Fitting an antibody to a charged surface on a thioredoxin family protein

How does a binder cover nonpolar side chains that lie among charged ones? This site, on a thioredoxin family protein from Pseudomonadota, mixes valines and a proline with acidic residues along a helical stretch, beside a loop bearing an arginine. Burying nonpolar surface is generally favorable, but stripping water from a charge is costly unless a partner replaces it.

The target sequence is: MNVRIIATHDCSHYRNLERELKDLAVVYEVLFVEDHPEIVERYSIRHSPSLVVDDEVVFRRQPTEDELRALFKRS

The starting antibody Fv is: VH: EVTLKESGPALVKPTQTLTLTCTFSGFSLNTEGMSVGWIRQPPGKALEWLANIYWNDNKKYNPSLKNRLTISKDTSKNQVVLTMTNMDPVDTATYYCARGKGIRTSVWGQGTMVTVSS VL: DIQMTQSPSSLSASVGDRVTITCLASEDVWPFLAWYQQKPGKAPKLLIYATKSLESGVPSRFSGSGSGTDYTLTISSLQPEDFATYYCQQSLFMLYTFGGGTKVEIK

Predicted complex (target, then binder):
Amino acid sequence: MNVRIIATHDCSHYRNLERELKDLAVVYEVLFVEDHPEIVERYSIRHSPSLVVDDEVVFRRQPTEDELRALFKRS
Amino acid sequence: EVTLKESGPALVKPTQTLTLTCTFSGFSLNTEGMSVGWIRQPPGKALEWLANIYWNDNKKYNPSLKNRLTISKDTSKNQVVLTMTNMDPVDTATYYCARGKGIRTSVWGQGTMVTVSS
Amino acid sequence: DIQMTQSPSSLSASVGDRVTITCLASEDVWPFLAWYQQKPGKAPKLLIYATKSLESGVPSRFSGSGSGTDYTLTISSLQPEDFATYYCQQSLFMLYTFGGGTKVEIK
């Protein structure tokens, strides 16, 4: 399972998303739009943070803890 | 130290093809995230982006000029080449090459003036 | 094609003034907005990228802000070396468009 957080460097919310994924023991990487403009084109990213799982954008916003649990606990 | 230098003819006749070479040092265009682009500026006018080439050989062109432009790279020589066909006097400008790192166009060459005249 | 409308096209200001330059994009380009400074006979110099990120070596009196279609470059206290032409630039989806420029002059 490939999990990616897409964010801007100055976004305050992506660090909370990192913390929540760590609490769920989900392996992930963070890609910053400033360094990876091609990812923005590929996934049509317009908001930070966005969450991508197995090449699909599953959230175009900060998800709630319950949404994350539902996503990773049931998969 | 990152540097870029443009080279090519200073004078081109209408309908001819312009070929410009950007020779750079201080970085490799094989490095992920790196790009080299071309931007021009007619005398006294605004900047106009022409094309970019990326480390992964992706190429992007100004849509209004894409039929006239070809960009290529030779990473072993640290060079990027721009070809622009069917030159016209309105294409008279200073042509710059510049290094991109991600979305940042951070280092520019000094530019080379190209005049298109009979 | 995304168009960038930069205003004003020119302005006159004194040393110490607060200067504000605006760019309007024809569509949402956030966060892919950069600002450049260009002095006569020189290549442009990057000041700000990703709307508000200051390029290394650029003085803190320069700041960027904006979202959606509306973007602003601010010089909090204009210095003699800041008299130049300023350009905004969008890069959404790796296609680049520059604004028309703003010439900042003495007085």
């Amino acid at each position: 399972m490939n999990v990616r957080i897409i964010a801007t460097h100055d976004c305050s919310h992506y660090r909370n998303l990192e913390r929540e994924l760590k609490d769920l023991a989900v392996v992930y990487e963070v890609l910053f739009v400033e360094d990876h403009p091609e990812i923005v084109e590929r996934y049509s990213i317009r908001h930070s943070p966005s969450l991508v799982v197995d090449d699909e954008v599953v959230f175009r916003r900060q998800p709630t803890e319950d949404e994350l649990r539902a996503l990773f606990k049931r998969s | 130290e990152v540097t870029l230098k443009e080279s090519g003819p200073a004078l081109v006749k209408p309908t001819q093809t312009l070929t410009l070479t950007c020779t750079f040092s201080g970085f490799s265009l094989n490095t992920e995230g790196m790009s080299v682009g071309w931007i021009r500026q007619p005398p006294g006018k605004a900047l106009e982006w022409l094309a970019n080439i990326y480390w992964n050989d992706n190429k992007k062109y100004n849509p209004s000029l894409k039929n006239r432009l070809t960009i290529s790279k030779d990473t072993s020589k640290n060079q990027v080449v721009l070809t622009m066909t069917n030159m016209d006097p309105v294409d008279t400008a200073t042509y710059y090459c510049a290094r991109g790192k991600g979305i940042r166009t951070s280092v520019w060459g000094q530019g080379t003036m190209v005049t298109v005249s009979s | 094609d995304i168009q960038m409308t930069q205003s004003p096209s020119s302005l006159s200001a004194s040393v110490g003034d607060r200067v504000t330059i605006t760019c309007l994009a024809s569509e949402d380009v956030w966060p892919f907005l950069a600002w450049y400074q260009q002095k006569p006979g020189k290549a442009p110099k990057l000041l700000i990228y990703a709307t508000k990120s200051l390029e290394s070596g650029v003085p803190s009196r320069f700041s960027g802000s904006g979202s959606g279609t509306d973007y602003t470059l601010t010089i909090s206290s204009l210095q003699p070396e800041d008299f130049a032409t300023y350009y905004c630039q969008q890069s959404l989806f790796m296609l680049y468009t520059f604004g028309g420029g703003t010439k900042v002059e003495i007085k």

All structures and binding outcomes here are computed predictions, with no experimental measurement behind them. Antibody residues are labeled heavy or light and numbered sequentially along each chain. Each candidate is compared with its parent, the best design so far.

At the start, light Trp30 in CDR-L1 lies against target Thr8 and Arg46, and light Phe32 covers target Val33 and Val40. Light residues 92 to 94 in CDR-L3 reach from target Arg46 to the helix. Heavy Ile103 in CDR-H3 meets target Glu34 and Pro37. Salt bridges join light Asp28 to target Arg46 and heavy Lys60 to target Glu41.

The first candidate, light Leu92Asp, ranks far worse than the start. The leucine rests against target Arg46. Aspartate could in principle pair with that arginine, but the model finds no reliable placement for this complex, so contacts cannot explain the loss. The parent stays.

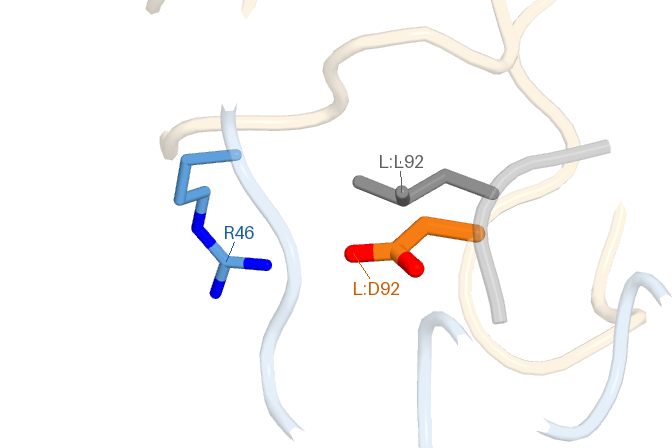
Light Leu92Asp is shown beside target Arg46, with the old side chain gray, the new one orange and the target blue. In every panel, a dashed line is a polar contact in that particular model; the discussion ignores those that don't recur across predictions.

Light Trp30Asp is expected to enhance affinity. The ring's contacts with target Thr8 and Arg46 disappear, while a backbone hydrogen bond to Arg46 survives. Elsewhere, heavy Trp55 now touches target Glu38 and light Phe93 reaches target Arg46, gains that may outweigh the missing ring. This becomes the parent.

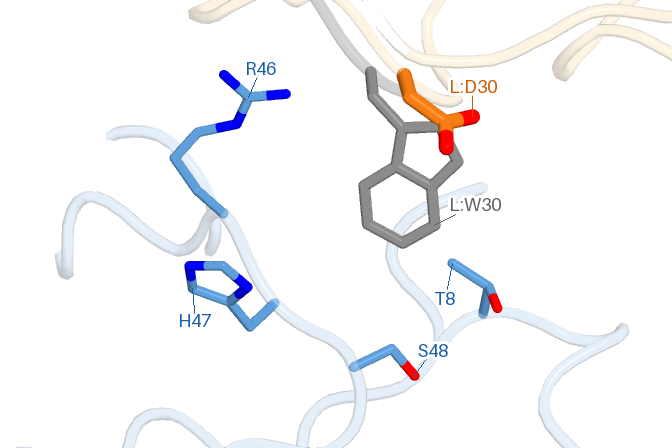
Light Trp30Asp is shown with target Thr8, Arg46, His47 and Ser48.

On this new parent, light Leu92Asp ranks far lower. Leucine again lies against target Arg46, and the variant again has no dependable geometry to interpret. The substitution is dropped.

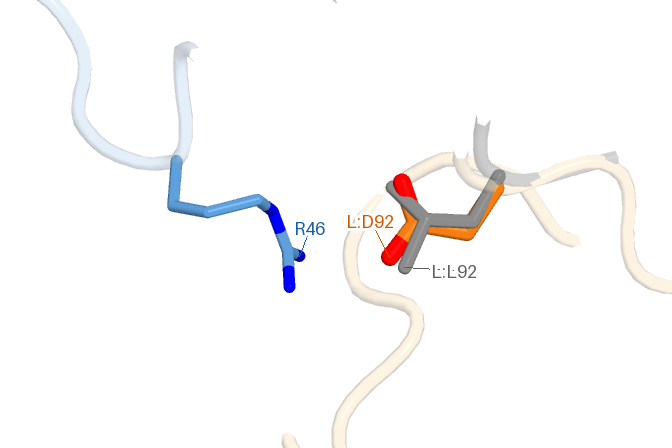
Light Leu92Asp is overlaid on the parent's pose near target Arg46.

The next candidate combines light Asp30Trp, Pro31Ile and Phe93Arg, and it ranks better. The restored tryptophan trades the backbone hydrogen bond for broad contact with target Thr8, Val33, Ile45, Arg46 and His47. Light Ile31 settles against target Thr8, which proline only grazes. There are apparent costs: light Arg93 gives up phenylalanine's contacts with target Val40, Glu41 and Arg46 and puts a positive charge near that arginine, while light Asp28 loses its salt bridge and hydrogen bond to it. Better CDR-L1 packing may compensate, though no single substitution can be credited. All three carry forward.

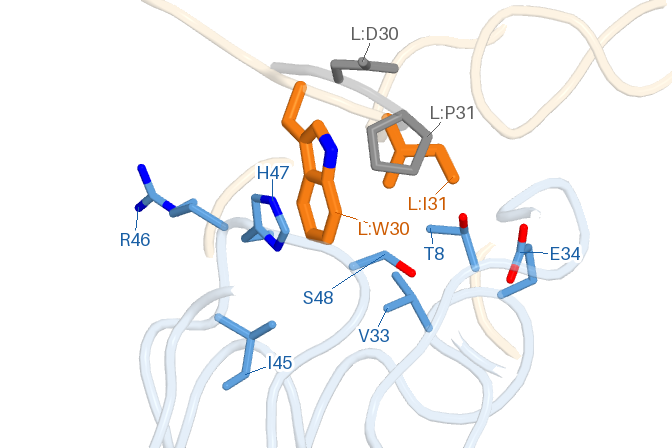
Light Asp30Trp and Pro31Ile appear with target residues including Thr8, Val33, Ile45, Arg46 and His47.

Light Phe32Arg is predicted to be severely damaging. Phenylalanine covers target Val33 and Val40, whereas arginine contacts Pro37 instead. A flexible, charged side chain is probably a poor cover for the valines, and the parent keeps its ring.

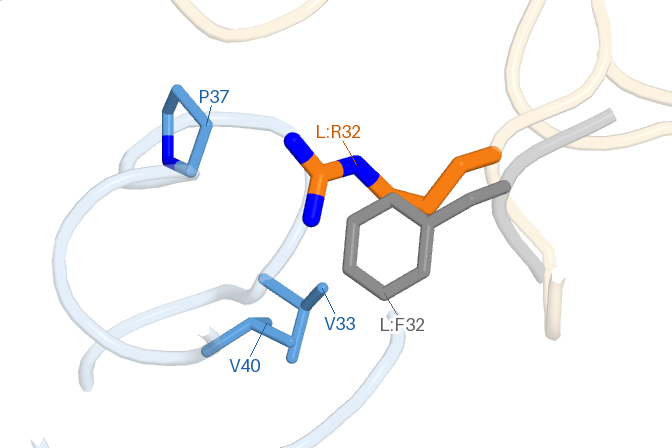
Light Phe32Arg is shown with target Val33, Pro37 and Val40.

Heavy Lys60Arg, in CDR-H2, is predicted to be tolerated, ranking about level with the parent. Lysine's salt bridge to target Glu41 is lost, and arginine finds no lasting contact, which suggests that this bridge contributes little. Lysine is retained.

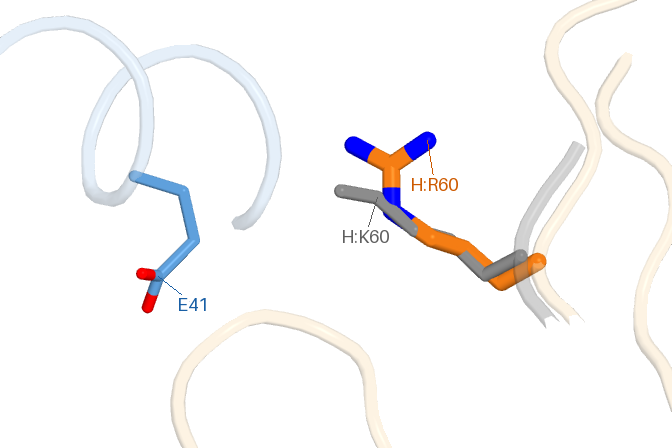
Heavy Lys60Arg is shown near target Glu41.

Heavy Ile103Thr with light Phe32Tyr and Leu92Glu ranks far worse. Threonine still touches target Pro37 but loses isoleucine's packing and backbone hydrogen bond with Glu34. Tyrosine keeps target Val40, adds Pro37, and hydrogen bonds to the Val33 backbone instead of packing against that residue. Glutamate replaces leucine's contact with a salt bridge to target Arg46. Light Ile31 and Ala50 also gain contacts, with target Val33 and Glu34 respectively. New polar bonds evidently do not guarantee a better design, although the responsible substitution is unclear. None is kept.

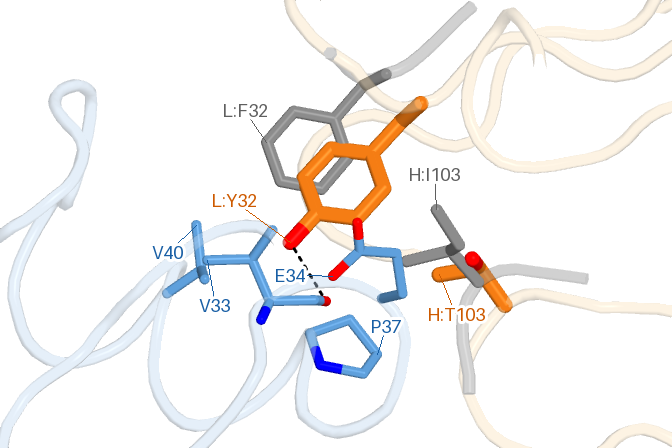
Heavy Ile103Thr and light Phe32Tyr appear with target Val33, Glu34, Pro37 and Val40.

A candidate carrying heavy Gly102Ile and Ile103Pro with light Trp30Phe is much less likely to bind, by the model. No trustworthy arrangement emerges. In the parent, heavy Gly102 skims target Glu34, Asp35 and Pro37, and heavy Ile103 bonds to the Glu34 backbone. Added bulk, proline's constrained backbone or the smaller ring at light position 30 could each contribute. The parent stands.

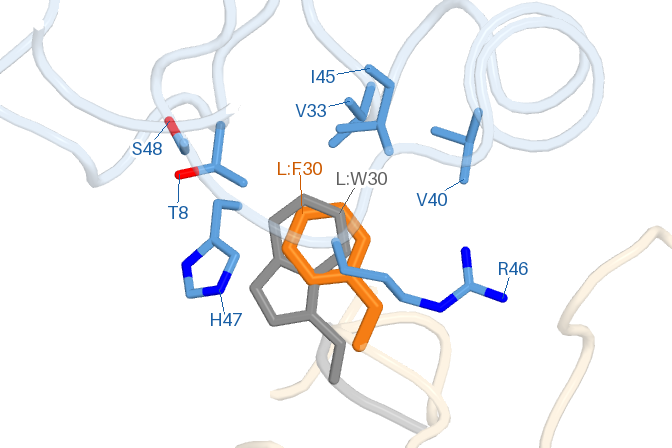
Light Trp30Phe is shown among target residues including Thr8, Val33, Ile45 and Arg46.

Heavy Gly102Glu with light Leu92Asp and Met94Leu ranks far lower and is set aside. The parent's leucine contacts target Arg46 and its methionine touches Pro37, Glu38 and Glu41, but the variant cannot be placed reliably. One possible cause is repulsion between the new glutamate and target Glu34 and Asp35.

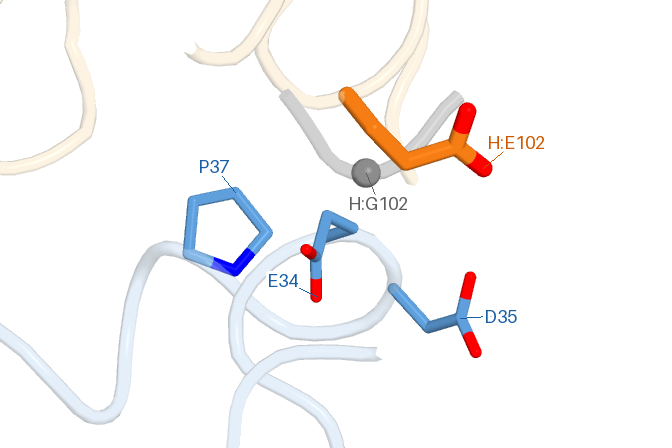
Heavy Gly102Glu is shown with target Glu34, Asp35 and Pro37.

Light Phe32Asn is expected to reduce affinity sharply. The model settles on no convincing complex, but a small polar amide presumably cannot replace the ring over target Val33 and Val40. Phenylalanine remains.

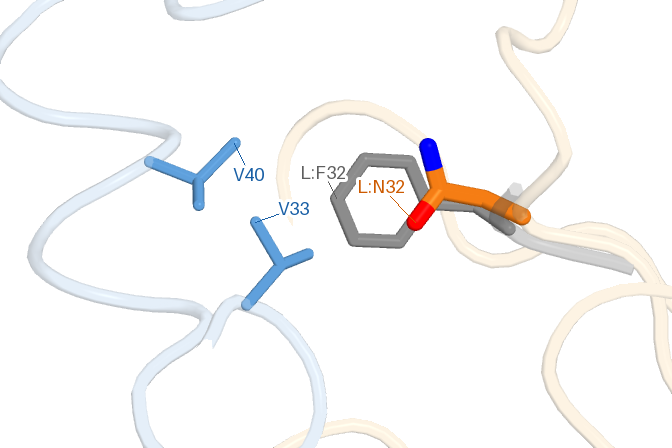
Light Phe32Asn is overlaid on the parent's pose beside target Val33 and Val40.

Together, heavy Gly102Glu, light Lys52Thr and light Arg93Lys are predicted to be strongly damaging. Their new contacts are uncertain. Threonine removes the CDR-L2 lysine that touches and forms a salt bridge with target Asp10, glutamate again adds charge near an acidic patch, and light position 93, close to target Arg46 in the parent, stays positive. These effects cannot be separated, and the parent is unchanged.

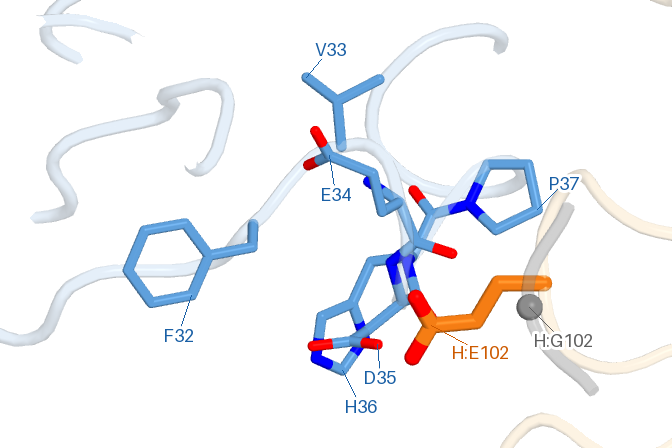
Heavy Gly102Glu is overlaid on the parent's pose along target Phe32 through Pro37.

Light Leu92Asp, made alone on the current parent, ranks higher and is carried forward. Leucine's packing against target Arg46 becomes a salt bridge. Compare the first candidate, where the same substitution ranks far worse: the two backgrounds differ only at light positions 31 and 93. Perhaps light Arg93 balances the new charge, or light Ile31 helps seat the loops. The value of a substitution depends on its surroundings.

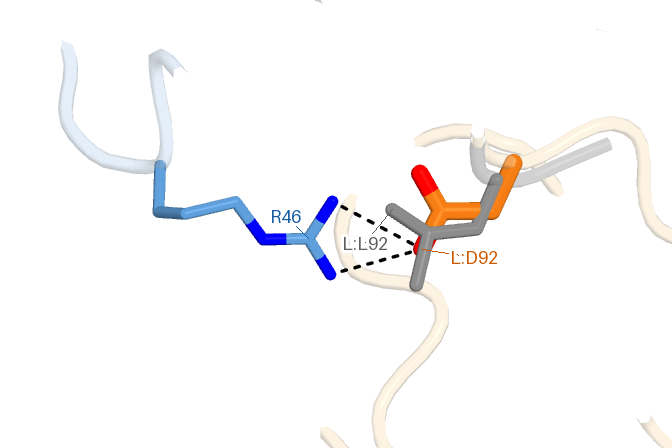
Light Leu92Asp is shown with target Arg46.

Heavy Gly102Gln with light Ile31Val and Arg93Tyr ranks far worse. Glutamine reaches target Asp35 and tyrosine lies against Glu41, both only grazed before. However, the shorter valine largely withdraws from target Thr8, and light Met94 loses target Pro37. Those losses may outweigh the gains, and the candidate is discarded.

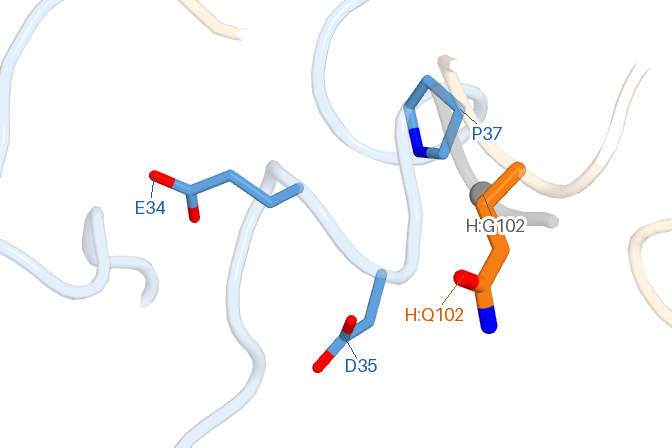
Heavy Gly102Gln appears beside target Glu34, Asp35 and Pro37.

With light Val29Ile, in CDR-L1, the ranking is essentially unchanged. Either side chain only brushes target Arg46, so the extra carbon probably has little to act on. The parent keeps valine.

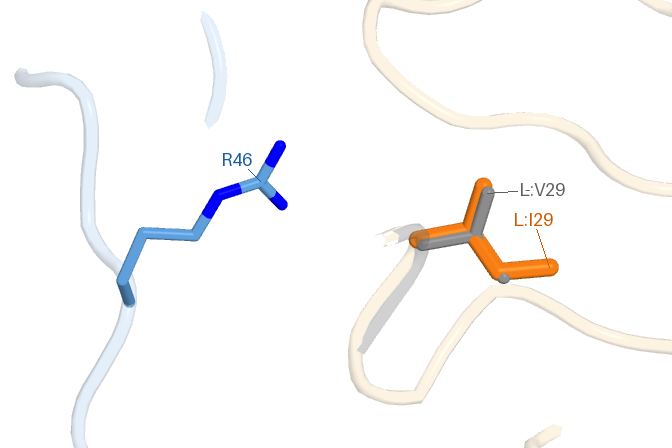
Light Val29Ile is shown near target Arg46.

Light Trp30Tyr, Asp92Arg and Met94Leu make the antibody far less likely to bind, by the model. With no reliable structure, we can only reason from the parent, which stays. The combination shrinks a broadly contacting ring, turns a partner of target Arg46 into a like charge, and reshapes the side chain over target Pro37 and Glu38.

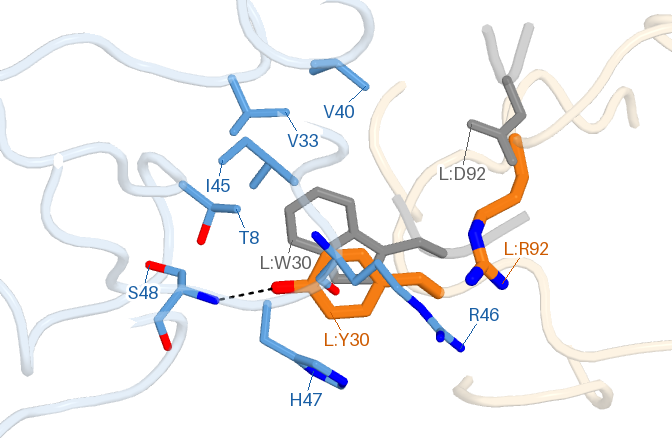
Light Trp30Tyr and Asp92Arg appear with target residues including Thr8, Ile45, Arg46 and His47.

Heavy Ile103Asn ranks lower and is not kept. Asparagine preserves the backbone hydrogen bond to target Glu34 and the contacts with Glu34 and Pro37, and light Ile31 even gains contact with Glu34. The contacts do not explain the decline, though burying a polar amide may cost more than burying isoleucine.

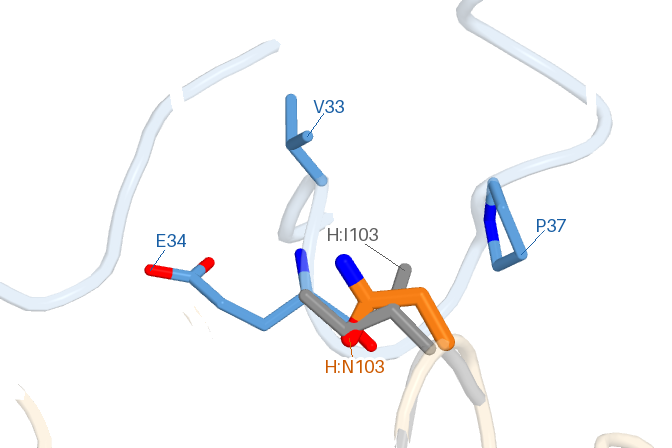
Heavy Ile103Asn is shown with target Val33, Glu34 and Pro37.

Light Arg93Lys is expected to reduce affinity. Arginine only grazes target Glu41, and lysine has no persistent target contact, so the interface offers little explanation. Positive charge alone seems insufficient here, and arginine stays.

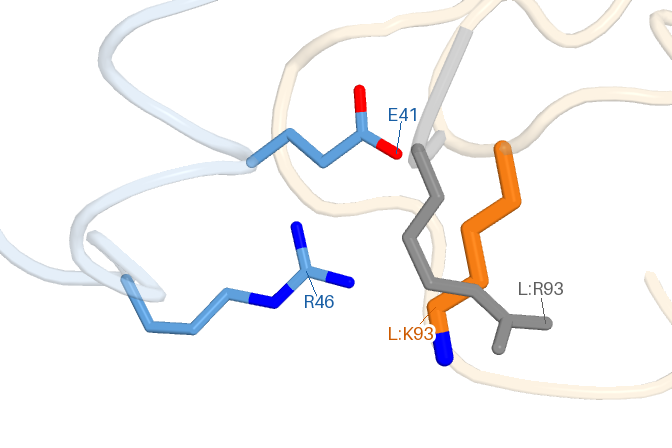
Light Arg93Lys is shown with target Glu41 and Arg46.

Light Trp30Ile ranks far lower. Of tryptophan's contacts with target Thr8, Val33, Ile45, Arg46 and His47, isoleucine keeps only Arg46. Light Ile31 picks up target Val33, apparently too little to compensate. The parent is retained.

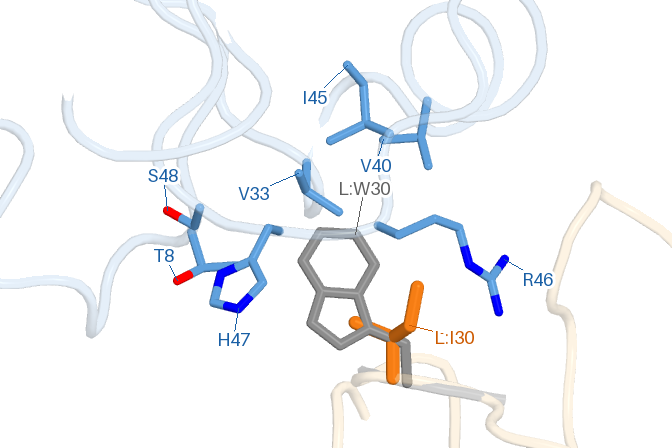
Light Trp30Ile appears among target residues including Thr8, Val33, Ile45, Arg46 and His47.

The best design in the series carries light Pro31Ile, Leu92Asp and Phe93Arg, with the original tryptophan at light position 30. It ranks far better than the start, and its confidently predicted interface again includes the bonds between light Asp28 and target Arg46.

Its sequence is: VH: EVTLKESGPALVKPTQTLTLTCTFSGFSLNTEGMSVGWIRQPPGKALEWLANIYWNDNKKYNPSLKNRLTISKDTSKNQVVLTMTNMDPVDTATYYCARGKGIRTSVWGQGTMVTVSS VL: DIQMTQSPSSLSASVGDRVTITCLASEDVWIFLAWYQQKPGKAPKLLIYATKSLESGVPSRFSGSGSGTDYTLTISSLQPEDFATYYCQQSDRMLYTFGGGTKVEIK

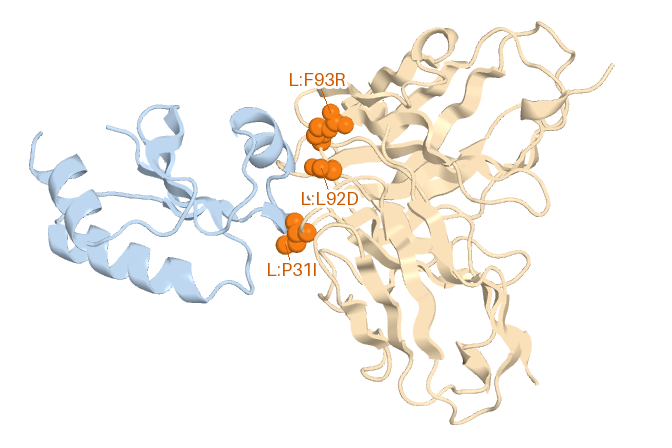
The whole final complex shows the target in pale blue, the antibody in pale orange and the side chains that differ from the start as orange spheres.

For this target, the predictions favor nonpolar packing bordered by complementary charges. Light Phe32 supplies a ring over target Val33 and Val40, light Trp30 spans target Thr8 and the Arg46 loop with light Ile31 alongside, and heavy Ile103 offers a nonpolar side chain and a backbone hydrogen bond at target Glu34. Light Met94 covers target Pro37 and Glu38. Around them, light Lys52 pairs with target Asp10, and light Asp28 and Asp92 with target Arg46, although Asp92 is favored only with light Ile31 and Arg93 present.

The predictions disfavor arginine or asparagine at light 32, asparagine at heavy 103, lysine at light 93 and isoleucine at light 30, though aspartate's gain there in the starting background shows that a ring is not always required. Glycine is the cautious choice at heavy 102, since every candidate replacing it ranks far worse, always with other substitutions present.